User: The target is acyl carrier protein from Rothia.
Target sequence: MSLDQLKELLASYLPQGSQDLDPFSSIFDAGLDSMGAFLLLDDLAAAGYQIEFTDFVAHPTLQFLREATA
Starting minibinder: NNSSLYSPEYQEKLKKAFKIAAEHVDENGYVDLELIEKLLREEGFSEEDIREFINILKQFDPKMLKEILEMVMPIVKAEEAAQ

Here is the predicted structure of the unmutated complex.
């Protein structure tokens, strides 16, 4: 998935949206909570991308999500 | 292509580290990081791996850390039961 597709998916889980999200910064620092993380990975699973919750918590960035959904 | 980014050995090690943290987090989400470092070292983690995992824990405030670790425990238990 592209950064733009991932940002669109993330936008509803972030209190200030995803438009200014740096690809290498923690998405948790941008305001993603634990419920949002779970729902995001569930959305990605529905799109065909299985991502371990612990992998995302360890690497909580758009760069990681882009690589994991390539 | 969900799990091909990381080796099964890396994922297993990461889950063990999260399990140790979850076993030692208090009811308010506080954790003794020096104790976690000691326990990881006893399990054979390299100093680099310990530092990286401690940095992961430090990114969360206590409430968020408690929630994260509560979500991790069912995952780790399910995998242990499958072995």
């Amino acid at each position: 998935m592209s950064l733009d597709q991932l940002k669109e998916l993330l936008a509803s889980y972030l209190p200030q949206g995803s438009q200014d999200l740096d690809p290498f910064s923690s998405i948790f620092d941008a305001g993603l909570d634990s419920m949002g993380a779970f729902l995001l990975l569930d959305d990605l699973a529905a799109a065909g991308y299985q991502i371990e919750f612990t992998d995302f918590v360890a690497h909580p960035t758009l760069q990681f999500l882009r690589e994991a959904t390539a | 292509n969900n799990s091909s980014l990381y080796s099964p050995e890396y994922q297993e090690k990461l889950k063990k580290a999260f399990k140790i943290a979850a076993e030692h987090v208090d009811e308010n989400g506080y954790v003794d990081l020096e104790l976690i470092e000691k326990l990881l070292r006893e399990e054979g983690f390299s100093e680099e791996d310990i530092r990286e995992f401690i940095n992961i824990l430090k990114q969360f405030d206590p409430k968020m850390l408690k929630e994260i670790l509560e979500m991790v425990m069912p995952i780790v238990k399910a995998e242990e039961a499958a072995q």

Model: All structures and binding effects here are computed, not measured.

User: Binder Leu5 touches target Phe64, Glu67 and Ala68, Gln11 hydrogen-bonds to target Asp55, and Phe60 rests on target Phe28 and Val57. Do L5I, Q11M and F60N weaken the hold?

Model: Yes, the predicted hold is far weaker. No reliable pose emerges. Losing a hydrogen bond and a hydrophobic contact may both matter.

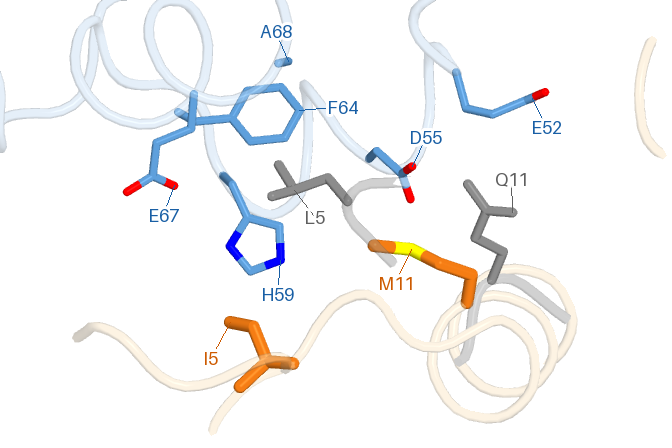
L5I and Q11M overlaid on the earlier pose near target Asp55 and Phe64, with old side chains gray, new ones orange and target residues blue. These views use one predicted model apiece and draw its polar contacts as dashes; the description keeps to bonds found in a majority of the models.

User: Binder Asn2 makes no lasting contact, Tyr6 touches target Asp55, His59 and Phe64, and Lys15 salt-bridges target Glu52. With only N2L, Y6S and K15A, would binding stay the same?

Model: No, predicted binding decreases. Leu2 merely grazes the target, while Ser6 and Ala15 lose contact, probably being too short.

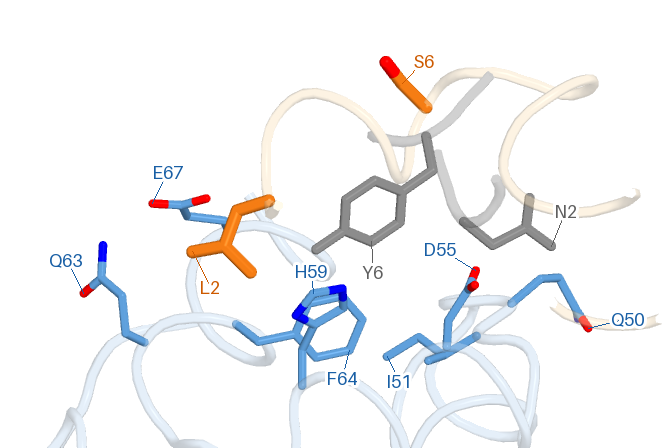
Y6S and N2L near target Asp55, His59 and Phe64.

User: Binder Val72 touches target Phe53 and Thr54. Does V72Y, with Q11V at the Asp55 contact, retain, exceed or fall short of the starting design's binding?

Model: It falls far short in the prediction. The pose is unresolved. Valine cannot make glutamine's hydrogen bond, and tyrosine may be too bulky.

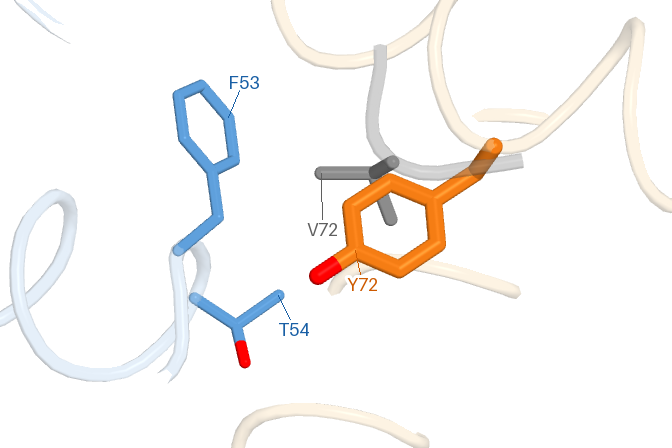
V72Y overlaid on the earlier pose beside target Phe53 and Thr54.

User: Binder Tyr6 hydrogen-bonds to target His59, and Glu70 has no stable contact. Would binding suffer with Y6F and E70D?

Model: No, predicted binding improves, making this the current lead. Phe6 keeps the packing on target Asp55, His59 and Phe64, so the hydroxyl seems dispensable. Asp70 stays clear, and the contacts don't explain the gain.

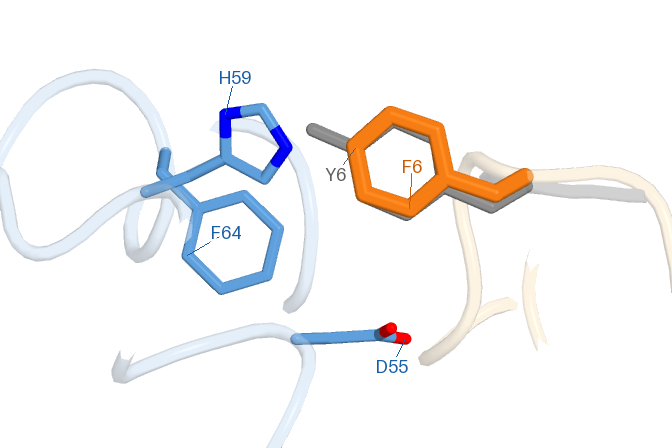
Y6F beside target Asp55, His59 and Phe64.

User: Binder Lys15 pairs with target Glu52, which Glu79 also approaches. Phe18 touches target Thr54 and Val57, and Met71 meets target Ser34, Met35, Phe38 and Phe53. Rate K15T, F18M, M71V and E79T.

Model: Very harmful, by prediction. Met18 keeps its partners, but Thr15 loses the salt bridge and Val71 reaches only target Phe53. These losses probably outweigh any relief from removing Glu79's repulsion.

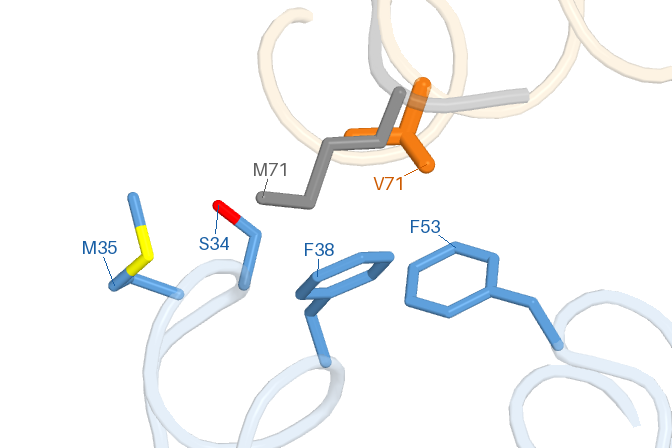
M71V near target Ser34, Met35, Phe38 and Phe53.

User: Binder Glu67 hydrogen-bonds to target Ser34. Does E67Q, with F18Y at the Thr54 and Val57 contact, loosen the hold?

Model: Yes, the modelled hold drops sharply. Gln67 keeps its bond and Tyr18 adds hydrogen bonding to the target backbone, but binder Leu14 and Lys15 lose some packing. Accommodating the hydroxyl may shift their helix.

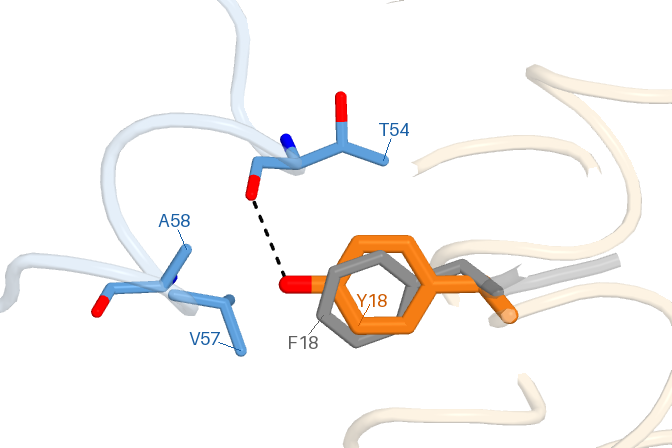
F18Y beside target Thr54, Val57 and Ala58.

User: Binder Ile75 touches target Phe53. If I75L came with F6I, F18N and E79A, at the contacts already described, would binding be unchanged?

Model: No, computed binding falls steeply. There is no dependable pose, possibly because two aromatic rings leave the interface together.

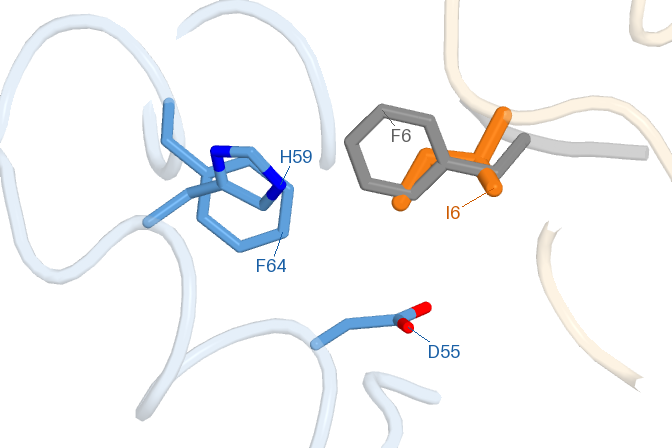
F6I overlaid on the earlier pose near target Asp55, His59 and Phe64.

User: Binder Asn1 grazes target Gly48 and Gln50, while Gln11 and Lys15 engage target Asp55 and Glu52. How does N1Q, Q11Y and K15R compare with the current lead?

Model: It is predicted to fall far short. Tyr11 hydrogen-bonds to target Glu52 instead of Asp55, while Gln1 and Arg15 make no lasting contact. Keeping the positive charge apparently doesn't guarantee the salt bridge.

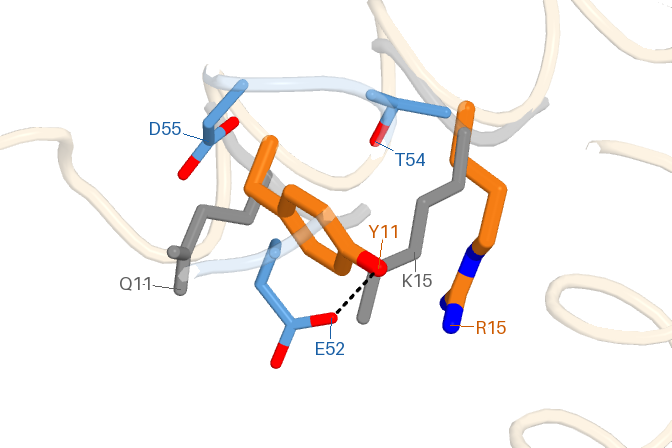
Q11Y and K15R near target Glu52, Thr54 and Asp55.

User: Binder Leu5 touches target Phe64 and Glu67, Met71 sits by target Phe38 and Phe53, and Met73 has no partner. Would L5P, M71I and M73L hurt binding?

Model: No, modelled binding improves, and this becomes the current lead. Pro5 also reaches target Ala68, Ile71 keeps both rings, and Leu73 stays clear. Binder Ser3 and Ser4 gain hydrogen bonds to target Gln50 and Asp55, so proline may organize that loop.

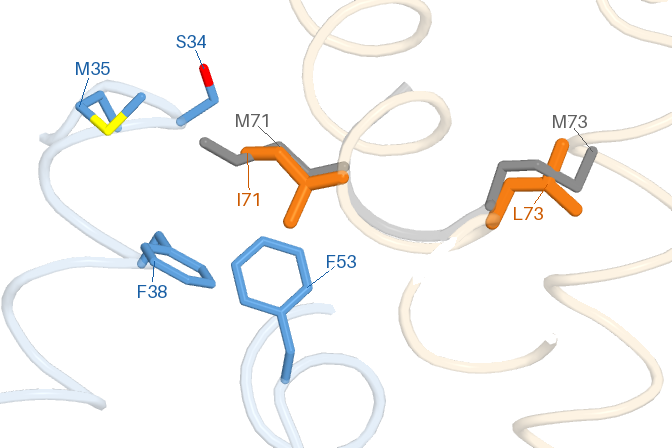
M71I and M73L, with target Ser34, Met35, Phe38 and Phe53.

User: Binder Lys13 and His24 lack stable contacts, and Val72 touches target Phe53 and Thr54. Rate K13M, H24N and V72A.

Model: Most likely neutral for predicted binding, so the lead stands. Met13 and Asn24 remain uninvolved, and Ala72 keeps only target Phe53. New packing by binder Ile68 and Ile75 may offset that loss and Ser3's release.

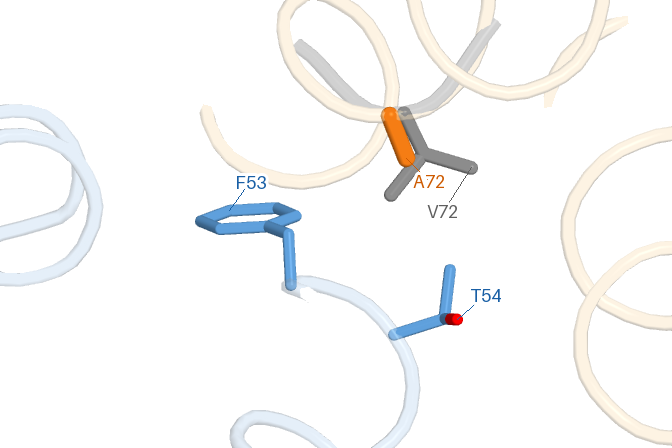
V72A beside target Phe53 and Thr54.

User: Binder Ser3 contacts target Tyr49 and Gln50, Phe6 still touches target His59, and Ile56 meets target Ala58. Do S3L, F6P and I56V reduce the hold?

Model: Yes, the predicted hold is reduced. Val56 adds target Val57, but Leu3 moves to target Glu67, Pro6 loses His59, and binder Pro5 leaves target Phe64. The rearranged loop probably fits less well.

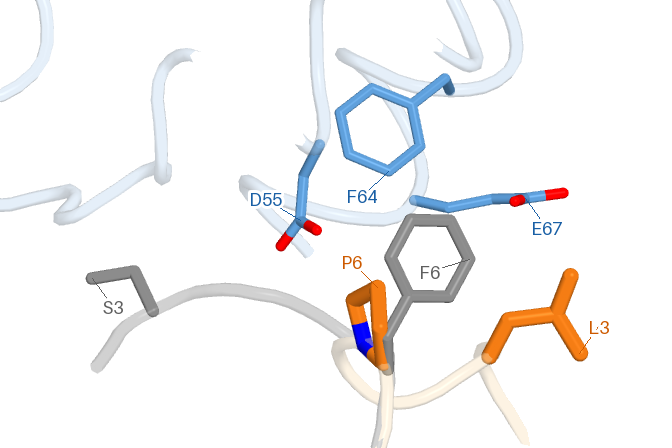
S3L and F6P near target Asp55, Phe64 and Glu67, with the old binder overlaid on the new pose.

User: Binder Val72 and Ile75 both touch target Phe53. With V72A and I75L alone, would binding stay the same?

Model: Yes, computed binding is about the same, and neither is kept. Both still meet that ring, suggesting some tolerance among aliphatic side chains.

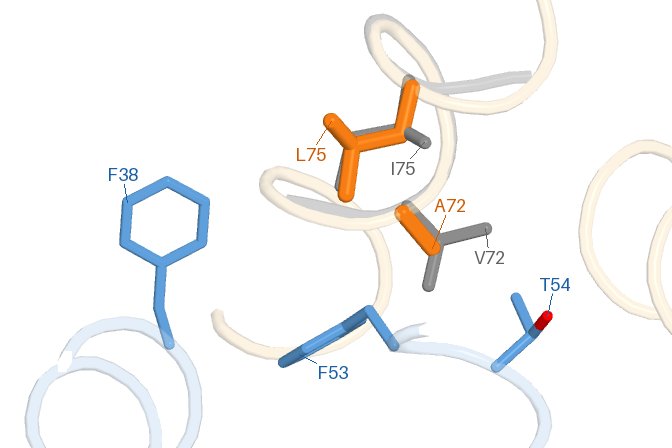
V72A and I75L near target Phe38, Phe53 and Thr54.

User: Binder Ser3 hydrogen-bonds to target Gln50, and Ser7 has no partner. How do S3N and S7D, together with V72A and I75L, compare with the current lead?

Model: They exceed it in predicted binding, and all four carry forward. Leu75 adds target Phe38, and binder Phe6 shifts toward target Glu67 and Ala68. Since V72A with I75L was neutral, S3N, S7D or both seem to make the difference. Neither steadily touches the target, so the effect may come through loop shape.

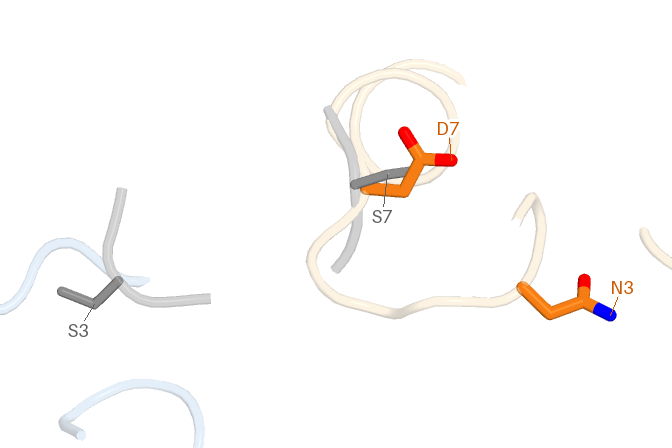
S3N and S7D, with the old binder overlaid on the new pose and no target residue close enough to show.

User: Binder Phe6 now touches target Phe64, Glu67 and Ala68, Gln11 bonds to target Asp55, and Ile71 meets target Ser34, Phe38 and Phe53. Would binding suffer with F6I, Q11R and I71F?

Model: Yes, predicted binding suffers badly. Arg11 salt-bridges target Asp55 and Phe71 adds target Met35, but Ile6 shifts and binder Pro5 and Tyr10 lose target His59. The new contacts may come at the expense of overall fit.

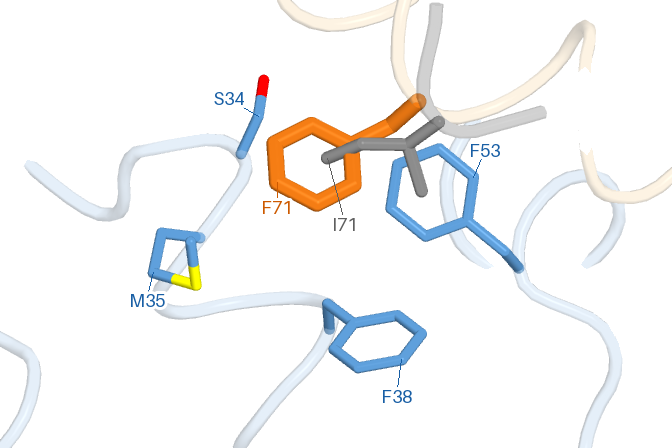
I71F near target Ser34, Met35, Phe38 and Phe53.

User: Binder Tyr10 hydrogen-bonds to target His59, while Ile68, Ile71 and Leu75 surround target Phe53. Rate Y10Q, I68Y, I71W and L75I.

Model: Very harmful, in the prediction. No trustworthy pose forms. Two large rings may crowd target Phe53, and losing Tyr10 could contribute.

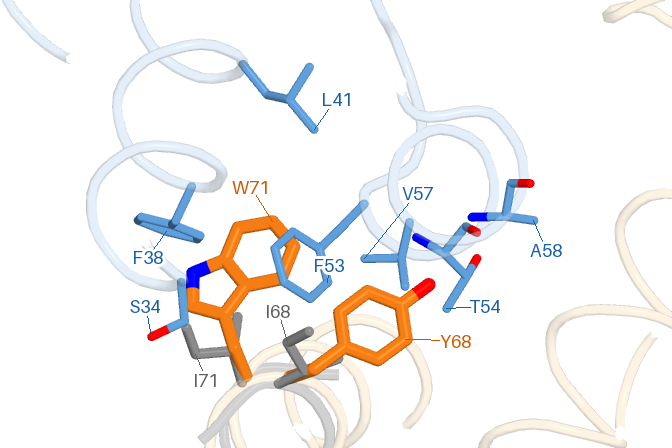
I71W and I68Y overlaid on the earlier pose near target Phe38, Phe53 and Val57.

User: Binder Phe6 touches target Phe64, Tyr10 holds target His59, Glu52 grazes that histidine, and Leu75 spans target Phe38 and Phe53. Do F6M, Y10Q, E52Q and L75F weaken the hold?

Model: Yes, the modelled hold is much weaker. Met6 leaves target Phe64, both new glutamines lack lasting contacts, and Phe75 loses target Phe53. Several losses probably add up.

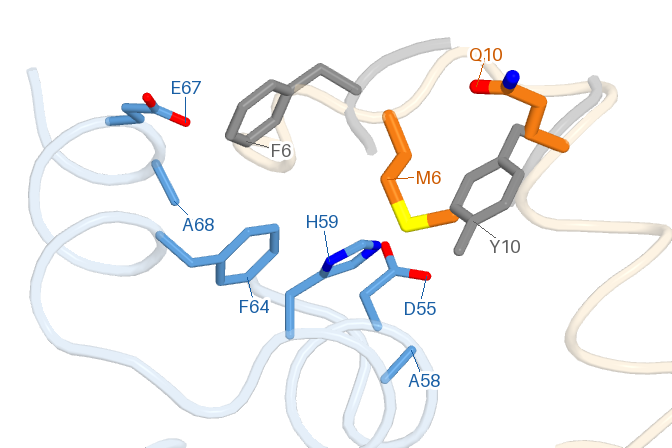
F6M and Y10Q near target Asp55, His59 and Phe64.

User: Which design is best overall, and what does this target want?

Model: The best carries S3N, L5P, Y6F, S7D, E70D, M71I, V72A, M73L and I75L, and its predicted binding far exceeds the start's.
Final sequence: NNNSPFDPEYQEKLKKAFKIAAEHVDENGYVDLELIEKLLREEGFSEEDIREFINILKQFDPKMLKEILDIALPLVKAEEAAQ

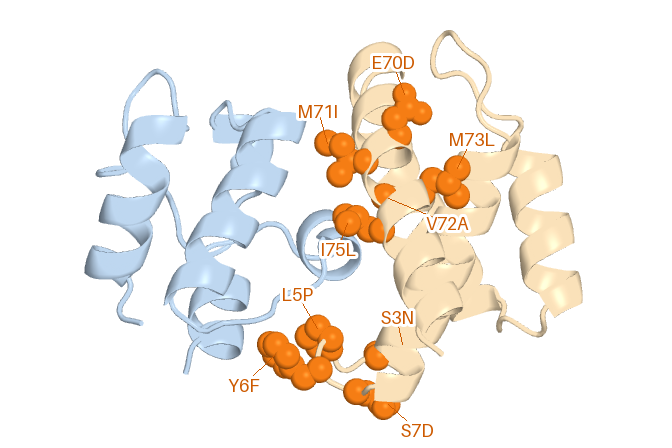
The final complex, with the target pale blue, the binder pale orange and side chains changed from the start as orange spheres.

The predictions favor aliphatic side chains around target Phe38 and Phe53, supplied by binder Ile68, Ile71, Ala72 and Leu75. They favor rings elsewhere: binder Phe18 and Phe60 against target Val57, and Pro5, Phe6 and Tyr10 along target His59 and Phe64. The favored polar contacts pair binder Gln11, Lys15 and Glu67 with target Asp55, Glu52 and Ser34, respectively.

They disfavor aromatics at binder positions 68, 71, 72 and 75, losing the ring at 6 or 10, and replacing Gln11, Lys15 or Phe18, even where that adds a hydrogen bond or salt bridge. Because the substitutions came in groups, each of these preferences is an inference.